Student: The target is the tRNA N(3)-cytidine methyltransferase METTL6: MASFQRKGLQARILSTEEEEKLKRDQALVSAFKQQKLEKEAQKNWDLFYKRNSTNFFKDRHWTTREFEELRSCREYEGQKLTLLEAGCGVGNCLFPLLEEDLNLFAYACDFSPRAVDYVKQHPLYNAERCKVFQCDLTRDDLLDHVPPESVDAVTLIFVLSAVHPEKMRLVLLNVYKVLKPGRSVLFRDYGLNDHAMLRFKAGSKLGENFYVRQDGTRSYFFTDEFLAQLFVDAGYEEVVNEYVFRETVNKKEGLCVPRVFLQSKFRKPPKDPAPTSDSASL

The starting minibinder is: MELTYEELLKMSYDELKDYFKSYGINPFKDYEDMREFLKERPGFTKEDFIDFLLDGLDFKYFR

Predicted complex (target, then binder):
């Protein structure tokens, strides 16, 4: 697959045809079905992992390229870098990191018990290097598994989009508790007007930028403004918040498939630093 | 993946299962599991089925 990537500060602009399609699809899934989808969110993702198990998922090696925080634990003299992978799935981001950096310790969680089992069964899983646990970040307390202010970085990669927009703040507040002051959440997920958003047919819309797939799993498509407000309202500071544009060439039709993601870094405010020599004077 | 959406619509369900399996998208244990999946979903069109399989490609290759 040939693809090219660039970054920008503005959302993808739709063609007139694409805009007209989105305007035609205004009807929402019924409130009853939406309540059922919310109640069954864990079940639907667990069934997703059941149907797509084993060697299905490609390992992700791009995270160290995109996030300097993940590139080298050799910079942490005498200490392990401690990571939380929130929404770890089958470990396709997690295990490349553990293999590359022998000084990394990772907490990993997912609300799907089947995903957690796949991680535990992975050949590279080692309890000295990784602790995986079932956790619904909208309901369960990370402090039951992860000491407060103990992690150097948190990854949220294609996870928050699966959470109902009204509950996303709960995830961010939960993560905030375990993240060290001055350290960041490293985020990548769907951006507004991504090709996957435009593929949804009439009858799939749950609300603004929020859709249900044929398997009952759900996907939110973020604007940079909405994402920033979520994090800032949860107490984080914006460091980087930008669109990533990828184009995938369809060889048979010569078409580019425009993919749009947000890739962002939001920091837990540092505690007051010790005064500098200047600030210690009056 | 070489076929257009229109070409996929011309394939049978068994052919679609086999085609997507060749790209590593194999959500069914066998043809009977697929038939049971479809029976449980009256009103599920072939377009809905193709979209279900295409979501699998998206998860596997494009995220």
């Amino acid at each position: 697959m040939a693809s090219f990537q660039r970054k920008g500060l503005q959302a993808r602009i739709l063609s007139t045809e694409e805009e007209e399609k989105l305007k035609r699809d205004q009807a929402l899934v019924s409130a009853f079905k939406q309540q059922k989808l919310e109640k069954e969110a864990q079940k639907n993702w667990d069934l997703f992992y059941k149907r797509n198990s084993t060697n299905f998922f490609k390992d992700r090696h791009w995270t160290t390229r995109e996030f300097e925080e993940l590139r080298s634990c050799r910079e942490y003299e005498g200490q392990k870098l401690t990571l939380l992978e929130a929404g770890c799935g089958v470990g396709n981001c997690l295990f490349p990191l553990l293999e590359e950096d022998l000084n990394l310790f990772a907490y990993a969680c997912d609300f799907s018990p089947r995903a957690v089992d796949y991680v535990k069964q992975h050949p590279l899983y080692n309890a000295e290097r990784c602790k995986v646990f079932q956790c619904d970040l909208t309901r369960d307390d990370l402090l039951d598994h992860v000491p407060p202010e103990s992690v150097d970085a948190v990854t949220l990669i294609f996870v928050l989009s699966a959470v109902h927009p009204e509950k996303m703040r709960l995830v961010l507040l939960n993560v905030y508790k375990v993240l060290k002051p001055g350290r960041s959440v490293l985020f990548r997920d769907y951006g507004l007007n991504d090709h996957a958003m435009l593929r949804f047919k009439a009858g799939s819309k749950l609300g603004e930028n929020f859709y249900v797939r044929q398997d009952g799993t759900r996907s939110y498509f973020f604007t940079d403004e909405f994402l920033a407000q979520l994090f800032v309202d949860a107490g984080y500071e914006e460091v980087v918040n930008e669109y990533v544009f990828r184009e995938t060439v369809n060889k048979k039709e010569g078409l580019c498939v425009p993919r749009v993601f947000l890739q962002s870094k939001f920091r837990k405010p540092p505690k007051d630093p010790a005064p500098t020599s200047d600030s210690a004077s009056l | 993946m070489e076929l257009t959406y229109e070409e996929l619509l011309k394939m049978s369900y068994d052919e679609l299962k086999d085609y997507f399996k060749s790209y590593g998208i194999n959500p069914f244990k066998d043809y009977e599991d697929m038939r049971e999946f479809l029976k449980e979903r009256p009103g599920f069109t072939k377009e809905d089925f193709i979209d279900f399989l295409l979501d699998g490609l998206d998860f596997k290759y494009f995220r």

Tutor: All structures and binding outcomes here are predictions from modelled complexes, not measurements.

Student: With D48Q and F62N, would the binder hold the target more firmly?

Tutor: More firmly, by prediction, so both stay. Phe62, in the binder's tail, only grazes the target, whereas Asn62 hydrogen-bonds to target Tyr190 and rests against Arg259 and Phe261. Binder Gln48 still touches target Gln214 but lacks the aspartate's hydrogen bond. The tail seems the likelier source of the gain.

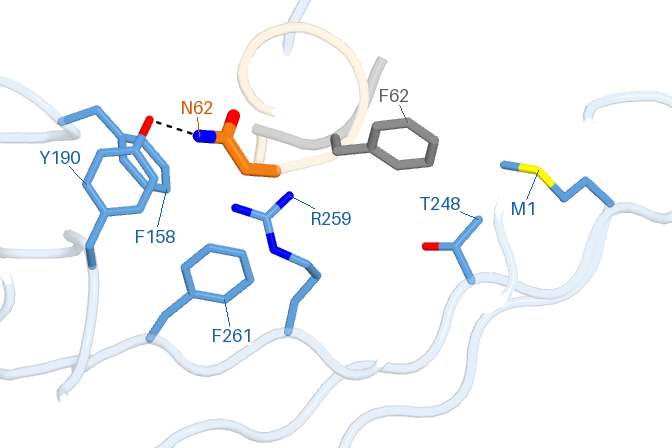
F62N, with the old side chain gray, the new one orange, and target residues including Tyr190, Arg259 and Phe261 blue. Dashes in these pictures mark polar contacts in a single prediction; the description keeps to bonds found in a majority of the models.

Student: After adding D55Q, G56Q and R63Y, does it bind more or less avidly?

Tutor: More avidly, the models suggest, and all three carry forward. In the binder's fourth helix, Gln55 gives up a salt bridge to target Arg199, while Gln56 reaches where glycine cannot, leaning on target Phe56 and hydrogen-bonding to Asp215. Tyr63 lies against target Trp62 and Arg246, and replacing the arginine plausibly relieves repulsion from target Arg60.

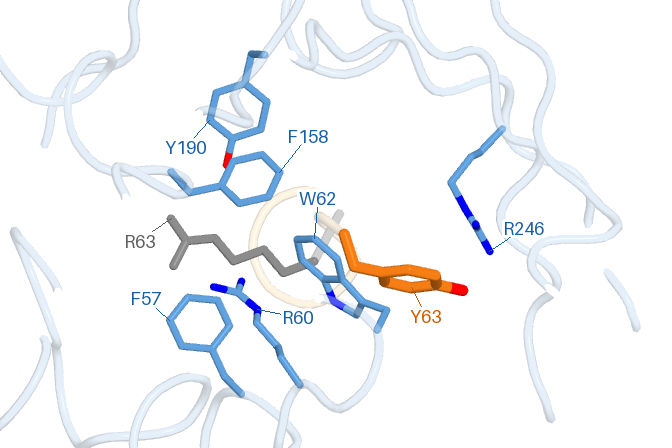
R63Y, with target residues including Arg60, Trp62 and Arg246.

Student: Would P27A and F37V hurt how it sticks?

Tutor: Yes, they're predicted to hurt. Binder position 27 is marginal with either residue. Phe37, in the third helix, covers target Arg51 and Asp215, and the shorter valine makes no lasting contact, which probably explains the loss.

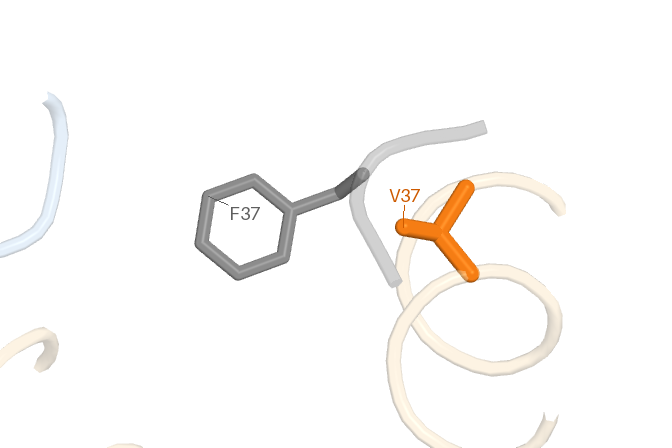
F37V, with the old binder overlaid on the new pose.

Student: Would K29Q and D51R give the best design so far a firmer hold?

Tutor: No, a far weaker one is predicted. Binder Asp51 forms a salt bridge with target Lys201, and arginine likely turns that attraction into repulsion. Binder Tyr5 also loses Lys201, while Gln29 drops the lysine's hydrogen bond to the backbone of target Lys50.

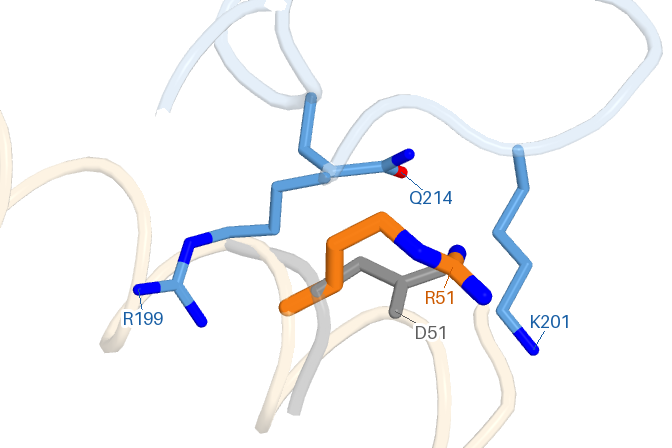
D51R, with target Arg199, Lys201 and Gln214.

Student: After E40R and Q48L, is binding more or less avid?

Tutor: Less avid, in the models. Binder Glu40 pairs with target Lys43, which a positive arginine cannot do. Leu48 touches target Gln214 just as glutamine does, so the contacts point more toward the charge reversal.

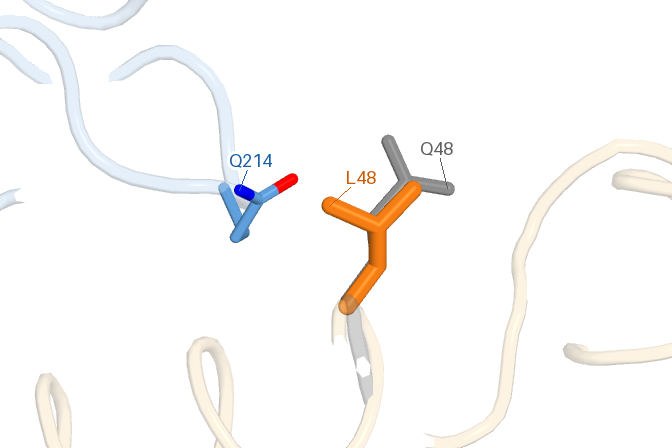
Q48L, with target Gln214.

Student: Would S22A, F28S and Q48A hurt?

Tutor: Yes, that's the prediction. Binder Ala22 gains a contact with target Glu253, but Ser28 abandons target Arg51 and Ala48 scarcely reaches Gln214. Shrinking those two side chains probably sacrifices useful surface.

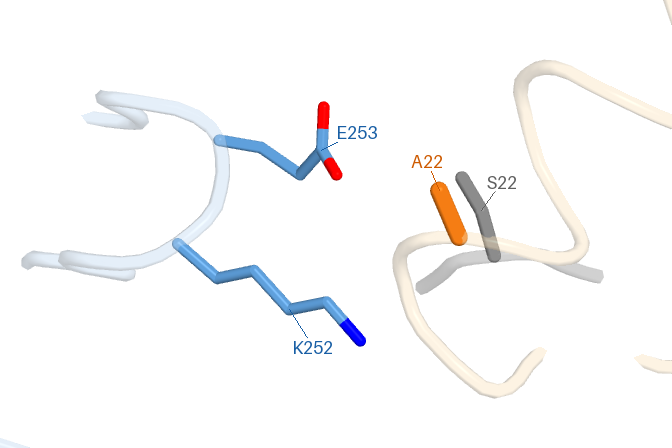
S22A, with target Lys252 and Glu253.

Student: Would the next round, P27A, N62F and Y63R, tighten the grip?

Tutor: No, the predicted grip loosens. Binder Ala27 remains marginal. Phe62 finds other neighbors but lacks the asparagine's hydrogen bonds to target Arg60 and Tyr190. Arg63 bonds to Tyr190 itself, yet brings positive charge back beside Arg60. Either tail mutation could be responsible.

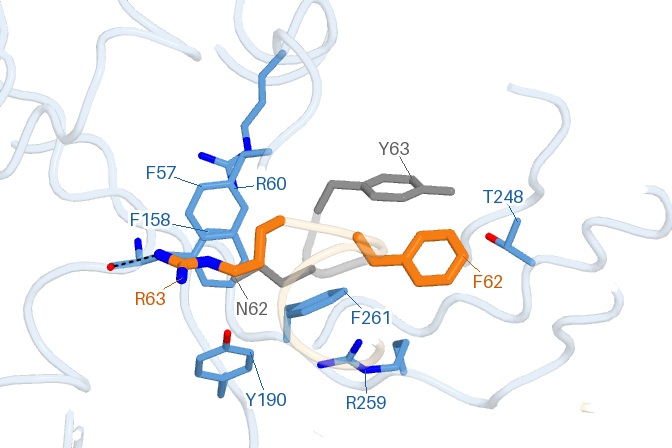
Y63R and N62F, with target residues including Arg60, Phe158 and Tyr190.

Student: With Q56F and N62F, is binding more or less avid?

Tutor: Far less avid, by prediction. The binder's new Phe56 meets target Phe48, Asn52 and Phe56 but cannot hydrogen-bond to Asp215. Binder Phe62 again forfeits its bonds to Arg60 and Tyr190. Even among the target's aromatic rings, these positions appear to need polar groups.

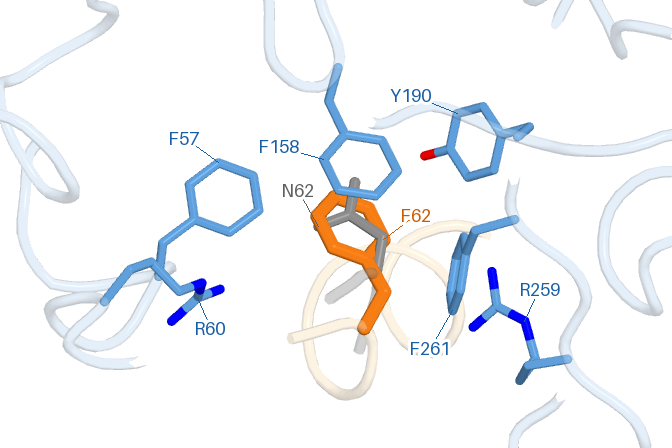
N62F, with target residues including Arg60, Tyr190 and Phe261.

Student: Would E36A, R41N and L54E hurt?

Tutor: Yes, they're expected to. Binder Glu54 gains a salt bridge to target Arg199, where leucine only rests against it. However, Ala36 loses the bridge to target Lys50, and Asn41 loses the arginine's hydrogen bonds to the backbone of target Gln214 and Asp215. The losses seem to outweigh the gain.

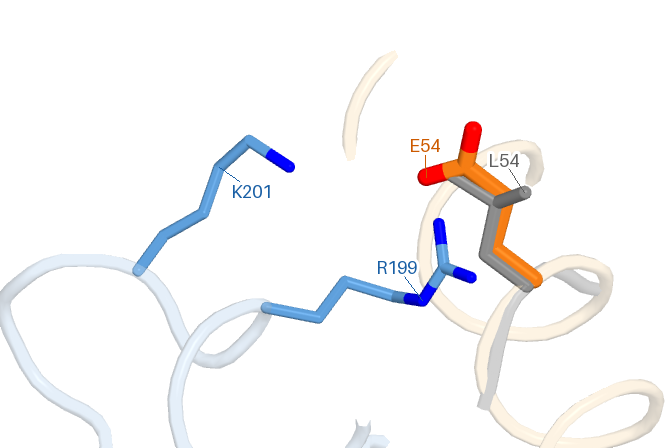
L54E, with target Arg199 and Lys201.

Student: Would R41K, D51E and F59Y make it hold more firmly?

Tutor: No, less firmly in the prediction, conservative as they look. Binder Lys41 keeps the charge but not the backbone bonds. Glu51 trades the salt bridge with target Lys201 for a hydrogen bond to Gln214. Tyr59 stays among the target's aromatics, exchanging Arg213 for Tyr190, with no hydrogen bond to show for its hydroxyl.

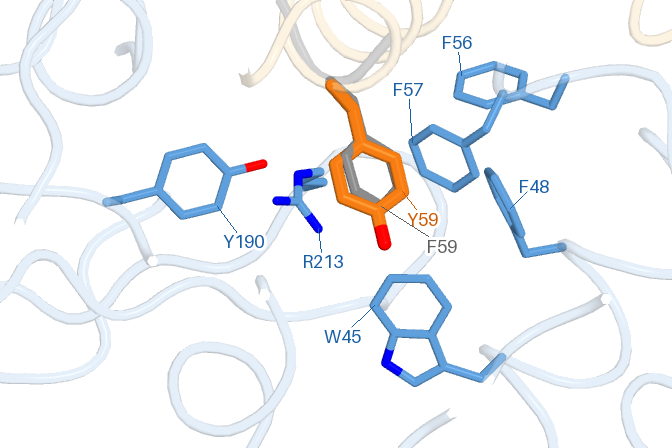
F59Y, with target residues including Trp45, Phe48, Tyr190 and Arg213.

Student: After E2L and K60R, is it more or less avid?

Tutor: Apparently neither; predicted binding looks unchanged, so neither is kept. Binder Leu2 loses a salt bridge to target Arg199. Arg60 on the binder adds a hydrogen bond to the backbone of target Asn55 but sits near the like-charged Lys58. These effects may cancel, or each may matter little.

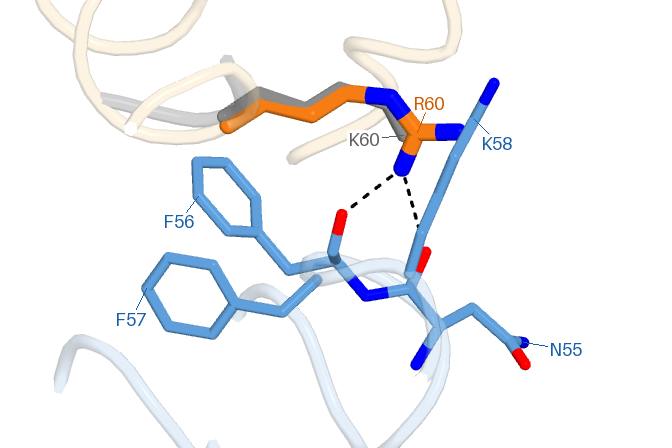
K60R, with target Asn55, Phe56, Phe57 and Lys58.

Student: Would R41A and Q56E hurt?

Tutor: Yes, weaker binding is predicted. Binder Ala41 cannot make the arginine's backbone bonds. Glu56 gains a salt bridge to target Arg51 and a hydrogen bond to Asn52, but puts negative charge beside Asp215, the glutamine's former partner. Binder Phe28 and Phe37 also come off Arg51.

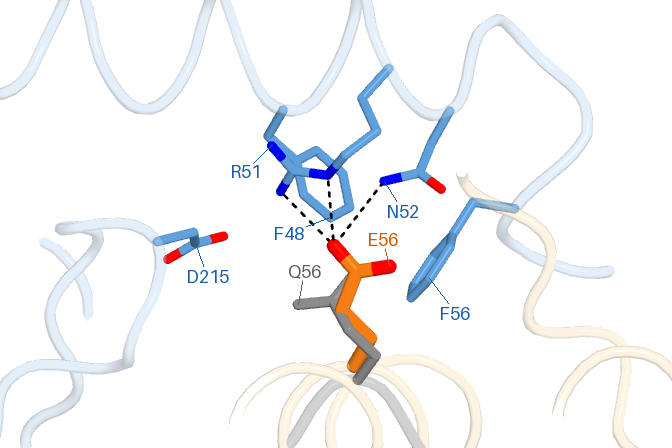
Q56E, with target residues including Arg51, Asn52 and Asp215.

Student: Would F28I and F52Y firm up the hold?

Tutor: No, the modelled hold weakens. Binder Tyr52 stays against target Gln214 and Asp215 and adds a hydrogen bond to Arg51, but Ile28 loses Arg51. Since serine does too, position 28 may need a flat ring against the arginine, not just a greasy side chain.

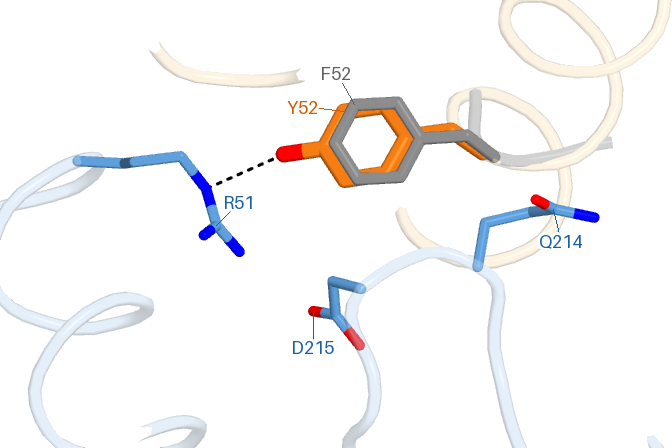
F52Y, with target Arg51, Gln214 and Asp215.

Student: After P27V and F59M, is binding more or less avid?

Tutor: More avid, the predictions say, and both are kept. Where proline hardly reaches, binder Val27 settles against target Arg51 and hydrogen-bonds to it through its own backbone, while binder Asp33 gains a salt bridge there. Met59 keeps target Phe48, Phe56 and Arg213 but loses Trp45 and Phe57, so the contacts don't show whether it helps.

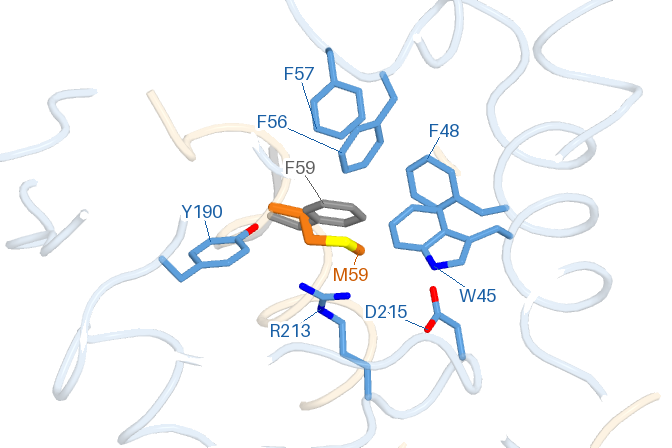
F59M, with target residues including Trp45, Phe48, Phe56 and Arg213.

Student: Would V27T and F28T hurt this new best design so far?

Tutor: Yes, they're predicted to. Both binder loop residues lose target Arg51, and binder Asp33 loses its salt bridge. Threonine is shaped like valine but more polar, and much smaller than phenylalanine, so this patch probably wants nonpolar bulk.

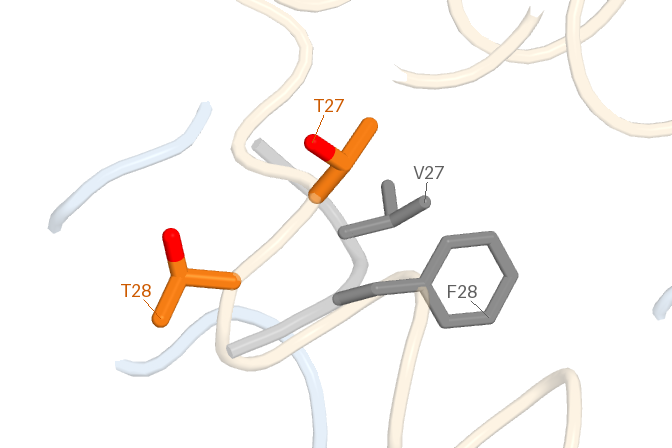
V27T and F28T, with the old binder overlaid on the new pose.

Student: With S22G and F44K, would it hold more firmly?

Tutor: No, less firmly, by prediction. Binder Ser22 has little contact to lose, though glycine may loosen its helix. Phe44 lies against target Gln214, which lysine only brushes, and binder Val27 loses its hydrogen bond to target Arg51.

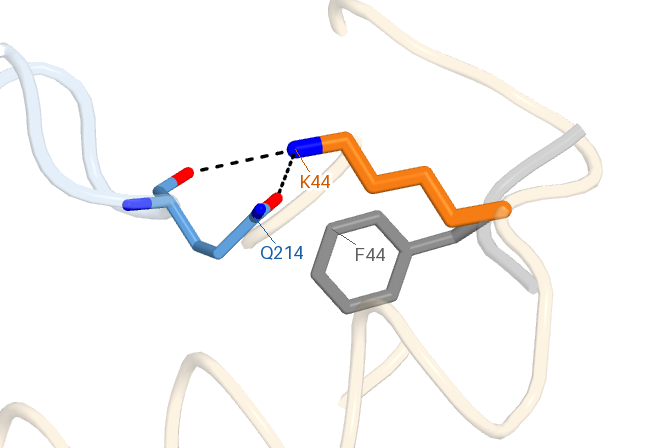
F44K, with target Gln214.

Student: Which design comes out best overall?

Tutor: The one combining P27V, D48Q, D55Q, G56Q, F59M, F62N and R63Y, predicted to bind far better than the start: MELTYEELLKMSYDELKDYFKSYGINVFKDYEDMREFLKERPGFTKEQFIDFLLQQLDMKYNY

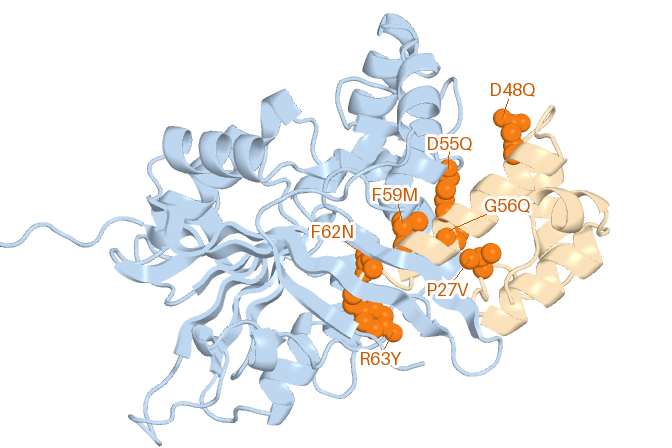
The final complex, with the target pale blue, the binder pale orange and the mutated side chains as orange spheres.

Student: What does this target want from a binder?

Tutor: The mutations come in groups, so individual preferences are inferences. The predictions favor covering target Arg51 with the binder's Val27, Phe28 and Phe37, with Asp33 supplying a countercharge. Around target Gln214 and Asp215, they favor the binder's Phe44, Phe52 and Gln48, plus hydrogen bonds from Arg41, Gln55 and Gln56. Target Lys201 suits binder Asp51, and target Phe48 and Phe56 accommodate a nonpolar Met59. In the tail, they favor a small polar Asn62 bonding to target Arg60 and Tyr190, and an uncharged aromatic Tyr63 against target Trp62.

They disfavor shrinking the binder's rings at 28 and 37, replacing Phe44 or Arg41, and putting phenylalanine at 56 or 62. They also argue against like charges: positive at binder positions 51 and 63, and negative at 56.